Antibody Fv variants against aphid CutA

Target sequence, protein CutA from Aphidini (possibly one domain of it): MYKCGIHSIVHVTAPSIEFAKSLARGIITKDLAACVNLIPNVTSIYKWKGEVTEDSEILMIIKTRTSRIEDLTNYVKSAHPYEVCEVISTKIENGNIPYLKWISECVPETSEDLVIDANKTDLSETKK

Starting Fv, heavy chain (HC) and light chain (LC): VH: EVQLVESGGGLVQPGGSLKLSCAASGFTFSNDEMNWVRQAPGKGLEWVARIDAKRFKSDTYYADSVKDRFTISRDDSKNTAYLQMNNLKTEDTAVYYCARRDISSDARTYYWGQGTLVTVSS VL: QTVVTQEPSLTVSPGGTVTLTCGSSTGAVAKRYSPNWVQQKPGQAPRGLIGSINRKVSGTPARFSGSLLGGKAALTLSGVQPEDEAEYYCLLGGIESSVFGGGTKLTVL

Computed backbone of the complex, before any changes:
């Protein structure tokens, strides 16, 4: 039975495809996510320090455990060139169960990570 | 009141080995990235090696100039980072600084030690 | 291979204003970019001046400010003092490496 919210989708925007690929590789090799999609040619329109600004960016869609989002956020912040980078998330409610299980296989929990959803689970003993 | 104190520098012959230590206090050592940066006499700063925080698997990265000769490590129980330097060359002569990067804060600033001198000379 | 470029040297009179720049070989510095700036006085260890989001490190005088100028990061000193004579490094972090600029030697005459 799939428990809602143990996995999440995270959005990050990046200034170039080269940076996005490099950041994605770091995220994957550090076991911070199972998969990162890179969507090029995103037009971002926003206010920055009082000025309406338009940029061309890369959208990164990251699939991971909800329990790892704090580590993922800190890693992205450490490597990202932006003064205030976009790292935002939403919980996955349901989906293809084999794919969701694969996310868990790719992304281990830490000893301090508890599944934060409507149904707590005891996964603290999965580390080795 | 972050403090970083390097030690282990000295005079060594080419081909020799030396191990540097960086004792840290005033922060949660295991949460932070540690770096070694060197400065040859009269030259600029050169990044040498990095070891990531424990939560990022303490992965290590090296400048091309020292790859396969230098090994960075950390002992989180002793709040200490190390740099093992093997097969030293005269161009490795420099002051070696330990530098901590606080990757949890918004500022992500670097905190520097006072450095330890390594001289590689016949 | 990323190269970080800074002016090799600049001269300014006491009380004057000077701007140091930091460029990257991999492209223009975006509007939202915020590199680290490091000061090193003669015979001393480096010290941080400005971190991410242009946040001054504790003890950094108000006359130092970080900004973006012409696609490059910029460090502006307004009302320069004799004690500002130092070498200034721009530091760009990377995923698997960090790159210092060559440094700018600021002479106050």
């Amino acid at each position: 039975m799939y428990k809602c919210g143990i996995h999440s989708i995270v959005h990050v925007t990046a200034p170039s495809i080269e940076f996005a690929k490099s950041l994605a590789r770091g995220i994957i090799t550090k076991d911070l996510a199972a998969c990162v999609n890179l969507i090029p040619n995103v037009t971002s329109i926003y206010k920055w320090k009082g000025e309406v600004t338009e940029d061309s960016e890369i959208l990164m869609i990251i699939k991971t455990r909800t329990s790892r989002i704090e580590d993922l956020t800190n890693y992205v912040k450490s490597a990202h060139p932006y003064e205030v980078c976009e790292v935002i998330s939403t919980k996955i409610e349901n989906g293809n169960i084999p794919y969701l299980k694969w996310i868990s296989e790719c992304v281990p929990e830490t000893s301090e990570d508890l599944v934060i959803d409507a149904n707590k689970t005891d996964l603290s003993e999965t580390k080795k | 009141e972050v403090q970083l104190v390097e030690s282990g520098g000295g005079l060594v012959q080419p081909g020799g080995s030396l191990k540097l230590s960086c004792a840290a206090s005033g922060f949660t050592f295991s949460n932070d990235e540690m770096n070694w940066v060197r400065q040859a006499p009269g030259k600029g700063l050169e990044w040498v090696a990095r070891i990531d925080a424990k939560r990022f698997k303490s992965d290590t990265y090296y400048a091309d100039s020292v790859k396969d000769r230098f090994t960075i490590s950390r002992d989180d129980s002793k709040n200490t980072a190390y740099l093992q330097m093997n097969n030293l060359k005269t161009e490795d002569t420099a002051v070696y600084y330990c530098a901590r990067r606080d990757i949890s804060s918004d500022a992500r600033t670097y905190y520097w030690g006072q450095g330890t001198l390594v001289t590689v000379s016949s | 291979q990323t190269v970080v470029t800074q002016e090799p040297s600049l001269t300014v009179s006491p009380g004057g204003t000077v701007t140091l720049t930091c460029g990257s070989s991999t492209g223009a510095v975006a509007k939202r970019y915020s590199p680290n700036w490091v000061q090193q006085k003669p015979g001393q260890a480096p010290r941080g001046l400005i971190g991410s989001i242009n946040r001054k490190v504790s003890g950094t005088p108000a006359r130092f400010s970080g900004s973006l100028l012409g696609g490059k990061a910029a460090l502006t000193l307004s009302g320069v003092q004799p004690e500002d004579e130092a070498e200034y490094y721009c530091l760009l972090g990377g995923i698997e490496s960090s790159v210092f600029g060559g440094g700018t030697k600021l002479t106050v005459l």

The site on CutA comprised helical stretches from Phe19 to Lys30 and from Arg68 to Ala79, loops around Ser16, Asp31 and Glu83, and part of the C-terminal region from Ser111 onward. Binder residues carry HC or LC throughout, and all others belong to the target. Numbering runs sequentially along each chain and follows no antibody scheme.

Every structure and every effect on binding described here came from computational prediction, and none was measured. Each variant was made from the template, meaning the best design up to that point. The first template was the starting Fv, which could not be placed reliably on CutA.

(1) The predicted change in binding for HC R55S/R108N was a decrease. The replacements exchanged long, positively charged side chains in CDR-H2 and CDR-H3 for short, neutral, polar ones. Neither variant nor template had a dependable position on the target, so no contact could explain the loss. The template was kept.

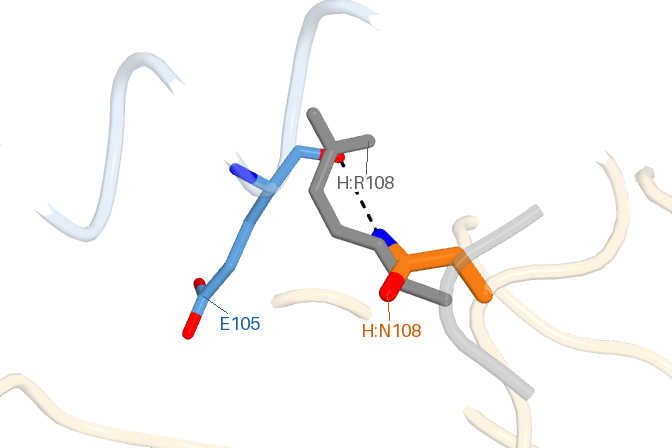
HC R108N near target Glu105, with the old binder laid onto the new pose; as in all close-ups, the old side chain is gray, the new one orange and the target's residues blue. The close-ups each come from a single predicted structure, whose polar contacts are dashed; the text counts only contacts that most of the models share.

(2) The modeled complex suggested that HC D52Q/D59N, versus the template, loosened binding. Both CDR-H2 carboxylates became amides, which can form hydrogen bonds but not salt bridges. The binding geometry remained uncertain, and the effects of the two replacements could not be separated. Both aspartates stayed.

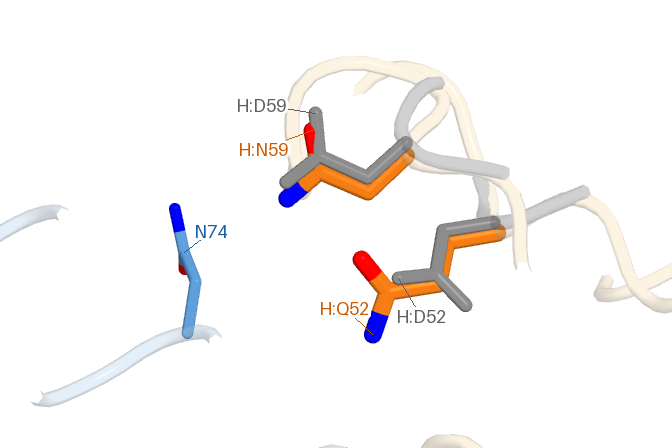
HC D52Q/D59N with target Asn74, the old binder laid onto the new pose.

(3) The LC Y33I/N54R variant's predicted grip on the target was looser than before. An aromatic ring in CDR-L1 gave way to a branched aliphatic group, and CDR-L2 gained a positive charge. With no trustworthy arrangement of either complex, the cause remained unknown, and the variant was dropped.

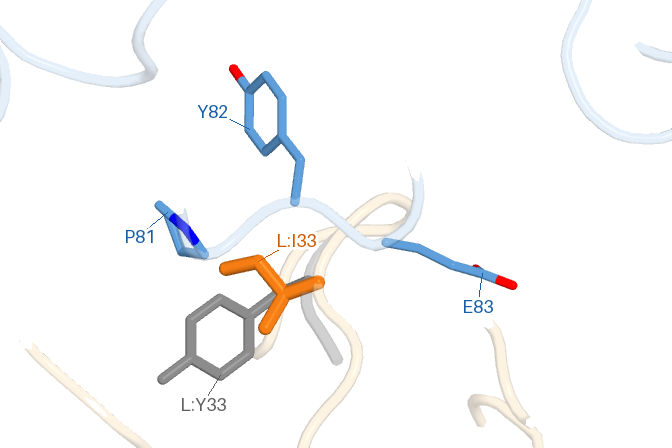
LC Y33I with target Pro81, Tyr82 and Glu83.

(4) The computed effect of HC R55H/LC K31Q on binding was negative. Histidine replaced arginine in CDR-H2 and glutamine replaced lysine in CDR-L1, reducing the positive charge of both loops. The Fv still had no settled placement, leaving no contacts to interpret, and neither replacement was retained.

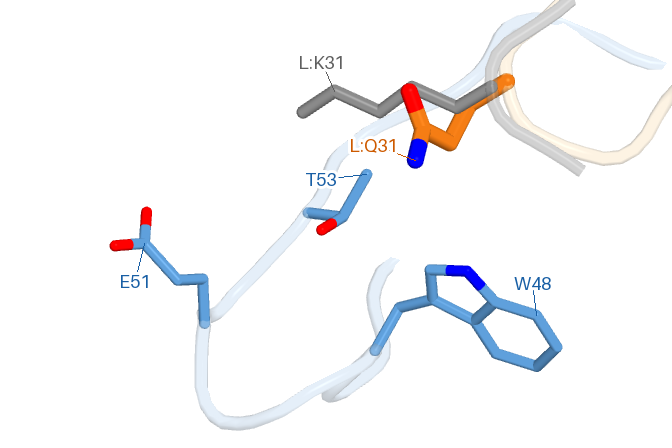
LC K31Q with target Trp48, Glu51 and Thr53.

(5) For LC I53M, essentially no change in binding was predicted. The flexible methionine in CDR-L2 lay against Glu83, whereas the contacts of the original isoleucine could not be assigned. This packing brought no clear advantage, so the starting Fv remained the template.

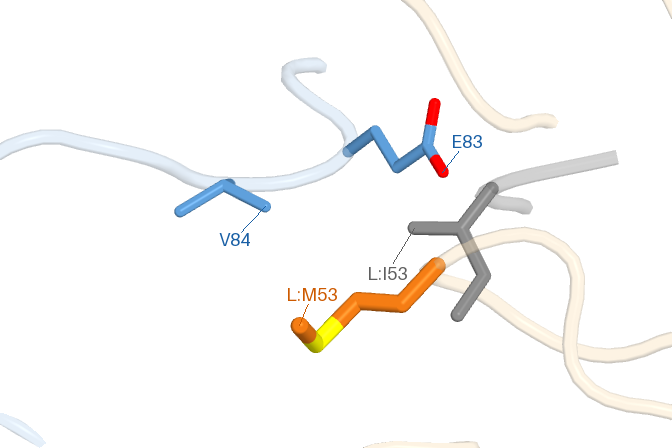
LC I53M with target Glu83 and Val84.

(6) Modeling suggested that HC R101N loosened binding relative to the template. The replacement shortened a CDR-H3 side chain and removed its charge. Both complexes were too uncertain to supply a structural reason, and HC Arg101 was kept.

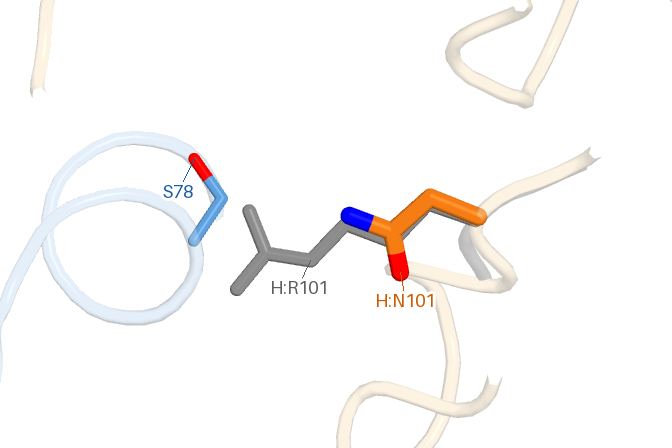
HC R101N with target Ser78.

(7) The LC K31D variant's predicted grip was far tighter than before. With this charge reversal in CDR-L1, the previously unplaced Fv took up a defined position, in which the backbone of LC Asp31 formed a hydrogen bond to Ser16. A backbone bond does not require aspartate, so it explained the large gain only in part. The short, acidic side chain may have been easier to accommodate there than lysine. This variant became the template.

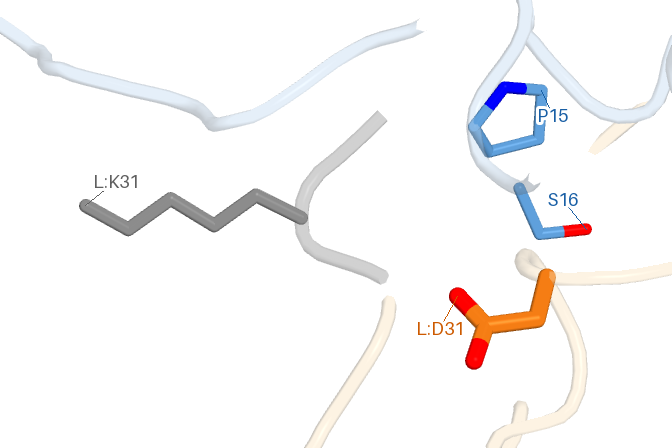
LC K31D with target Pro15 and Ser16, the old binder laid onto the new pose.

(8) The modeled effect of HC R55N on binding was negative. In CDR-H2, HC Arg55 had rested against Asp71 and Asn74 and formed a salt bridge with Asp71. Asparagine still touched Asp71 and hydrogen-bonded to it, but lost the salt bridge and the Asn74 contact. Elsewhere, LC Asp31 gained packing against Ser16, while LC Ile53 lost its contact with Glu83. The cost could therefore have arisen locally or from a shift across the interface. The template stood.

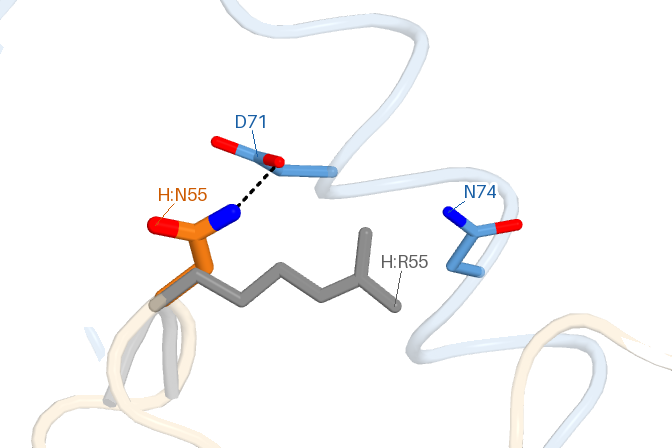
HC R55N with target Asp71 and Asn74.

(9) The predicted change in binding for HC F56T/LC R32Y was a decrease. HC Phe56 in CDR-H2 had nestled among Lys30, Asp71, Asn74 and Tyr75; threonine preserved only the backbone hydrogen bond to Lys30. In CDR-L1, LC Arg32 had grazed Glu18, Phe19 and Pro81, and tyrosine grazed just Glu18 and Phe19. New hydrogen bonds joined the HC Arg55 backbone to Arg68 and HC Arg108 to the backbone of target Tyr82, but LC Ile53 again left Glu83. Lost aromatic packing was a plausible cause, although it was not isolated. The variant was set aside.

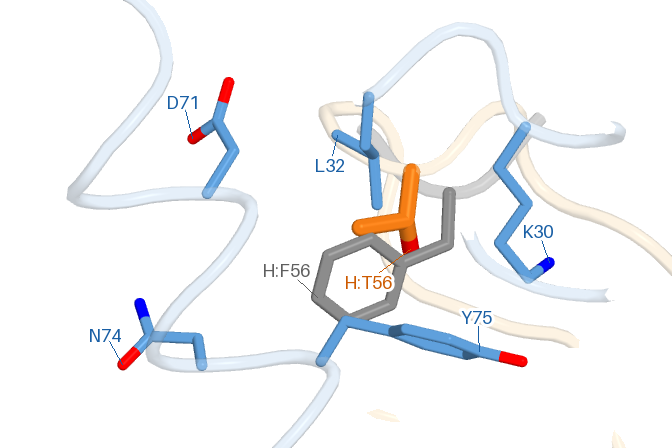
HC F56T with target Lys30, Leu32, Asp71, Asn74 and Tyr75.

(10) The modeled complex suggested that HC R108N/LC A30G, versus the template, tightened binding. HC Arg108 in CDR-H3 had lain against Lys77 and hydrogen-bonded to its backbone, whereas asparagine only brushed Lys77 and Ser78. In CDR-L1, glycine kept alanine's marginal contacts with Pro81 and Tyr82 but not Pro15. The new interactions appeared elsewhere: HC Lys19 formed a salt bridge with Asp122, HC Lys54 met Ile116, and the HC Arg55 backbone bonded to Arg68, although the HC Phe56 backbone lost its bond to Lys30. The smaller side chains may have let the Fv settle differently, but neither could be credited alone. Both entered the template, including HC R108N, which had been part of the weaker pair in variant 1.

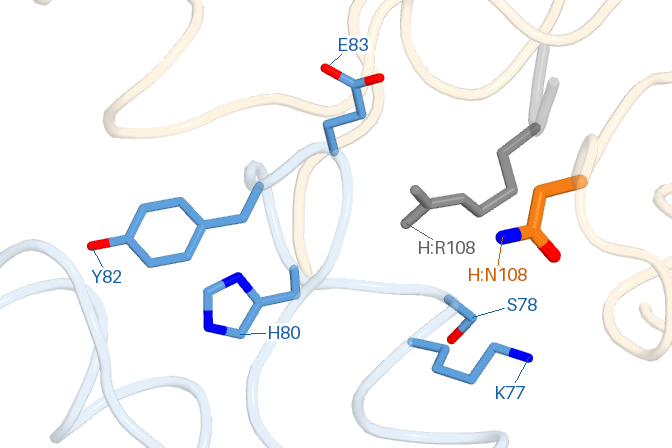
HC R108N with target Lys77, Ser78, His80, Tyr82 and Glu83.

(11) The HC R55A/LC I53V variant's computed grip on the target was tighter than before. HC Ala55 kept the backbone bond to Arg68 and the packing against Asp71, while giving up arginine's salt bridge and Asn74 contact. LC Val53 sat against Glu83 as isoleucine had. HC Phe56 lost contact with Asp71, HC Ile103 lost contact with Ser78, and HC Arg101 lost its hydrogen bond to the Ser78 backbone. These losses did not explain the gain, but the result implied that the Asp71 salt bridge was dispensable, at least alongside LC Val53. Both replacements were carried forward.

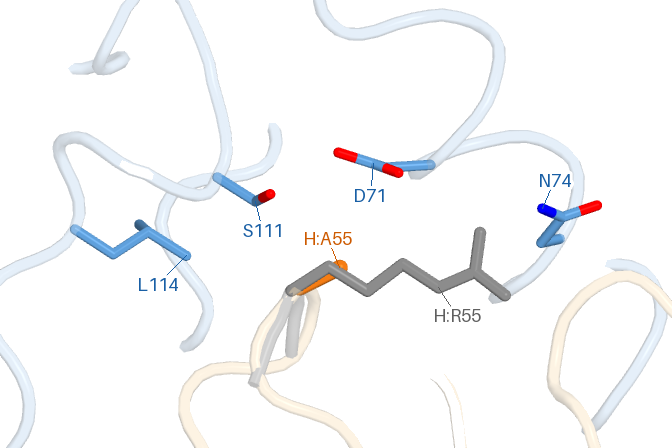
HC R55A with target Asp71, Asn74, Ser111 and Leu114.

(12) The predicted effect of HC D52Q on binding was strongly negative. HC Asp52 in CDR-H2 had formed a salt bridge with Lys30; with the longer, neutral glutamine, the Fv could no longer be placed reliably. Because the replacement was made alone, it pointed to this charge pair as an anchor, consistent with variant 2. The aspartate was retained.

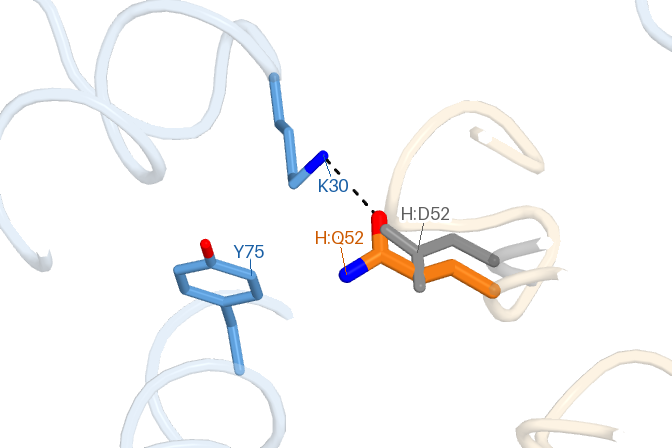
HC D52Q with target Lys30 and Tyr75.

(13) For LC I95V, the computed change in binding was a large decrease. LC Ile95 in CDR-L3 had covered Phe19, Ser22 and Leu23, a largely hydrophobic patch on one helix. Valine, a single carbon smaller, reached only Ser22, and the backbone bond from LC Asp31 to Ser16 also disappeared. The patch apparently needed the extra reach of isoleucine, which stayed in the template.

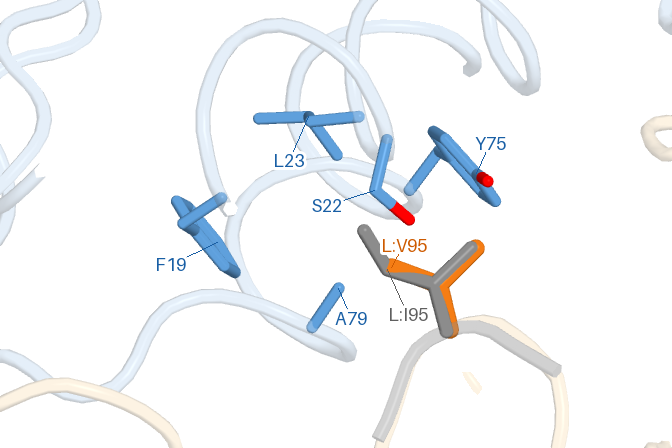
LC I95V with target Phe19, Ser22, Leu23, Tyr75 and Ala79.

(14) Modeling suggested that HC A55T/LC I95V greatly loosened binding relative to the template. HC Ala55 had engaged Arg68 and Asp71, and LC Ile95 the patch around Phe19, but the variant had no dependable binding geometry. Since LC I95V had been very costly alone, it could have accounted for much of the decline. Threonine did not rescue it, and neither replacement was kept.

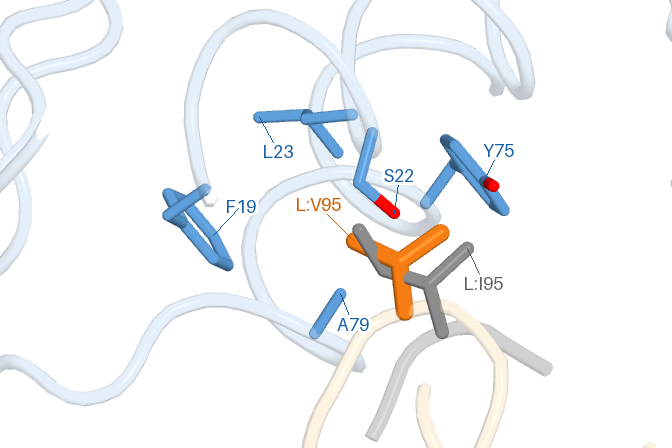
LC I95V in the paired variant, with target Phe19, Ser22, Leu23, Tyr75 and Ala79.

(15) The HC F56Y/LC R32G variant's predicted grip was far looser than before. HC Phe56 had contacted Lys30, Asn74 and Tyr75. Tyrosine kept the packing with Lys30 and Tyr75, added Leu32 and Asp71, and hydrogen-bonded to the Asp71 backbone, but lost Asn74 and the backbone bond to Lys30. LC Gly32, like the arginine before it, only skimmed Phe19 and Pro81, and now also Ala79. HC Ile103 gained contacts with Asn74 and Ser78, and LC Asn54 bonded to Glu83. However, the salt bridges from HC Lys19 to Asp122 and HC Lys54 to Glu112 broke, and HC Ala55 left Asp71. The added hydroxyl may have displaced the heavy chain, or glycine may have made CDR-L1 too flexible. The template was unchanged.

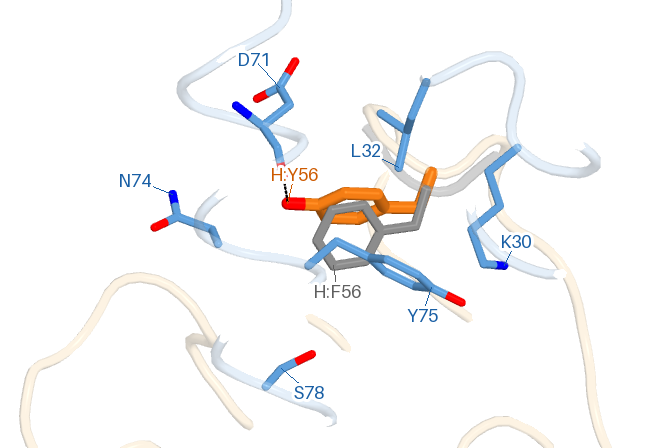
HC F56Y with target Lys30, Leu32, Asp71, Asn74, Tyr75 and Ser78.

The best design overall was variant 11, carrying HC R55A/R108N and LC A30G/K31D/I53V. It was predicted to bind far better than the starting Fv, with moderate confidence in its modeled interface.

Final sequence: VH: EVQLVESGGGLVQPGGSLKLSCAASGFTFSNDEMNWVRQAPGKGLEWVARIDAKAFKSDTYYADSVKDRFTISRDDSKNTAYLQMNNLKTEDTAVYYCARRDISSDANTYYWGQGTLVTVSS VL: QTVVTQEPSLTVSPGGTVTLTCGSSTGAVGDRYSPNWVQQKPGQAPRGLIGSVNRKVSGTPARFSGSLLGGKAALTLSGVQPEDEAEYYCLLGGIESSVFGGGTKLTVL

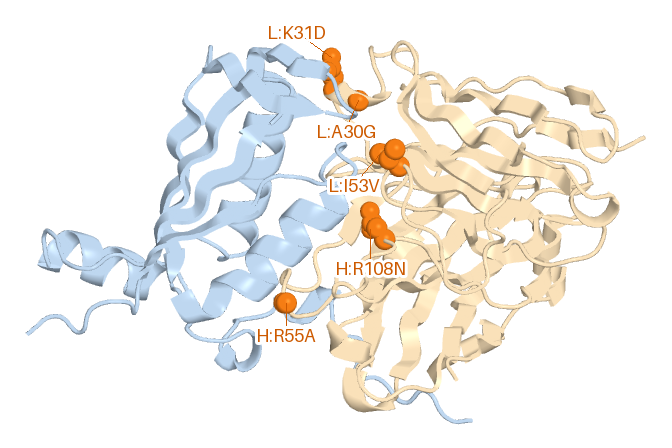
The whole final complex, with the target pale blue, the binder pale orange and the side chains that differ from the start shown as orange spheres.

The predictions favored a binder that met target Lys30 with acidic and aromatic side chains and covered Phe19 and Leu23 with a sufficiently long hydrophobic one. Single replacements gave the strongest support to HC Asp52 at Lys30, LC Ile95 on the hydrophobic patch, and aspartate over lysine at LC 31 beside Ser16. Around Lys30, HC Phe56 supplied packing, HC Tyr61 a hydrogen bond, and HC Asp59 salt bridges to both Lys30 and Lys120, though none was tested alone. The final model also paired HC Lys57 with target Asp31, HC Lys54 with Glu112, HC Asp106 with Lys77 and framework HC Lys19 with Asp122; these positions were never varied.

Smaller side chains were favored at HC 55, HC 108, LC 30 and LC 53, but only as particular pairs of replacements, and asparagine at HC 55 lowered predicted binding. The predictions argued most clearly against glutamine at HC 52 and valine at LC 95, and also against asparagine at HC 101 in the starting Fv. Changing HC Phe56 together with LC Arg32 was disfavored both times, even when new contacts appeared.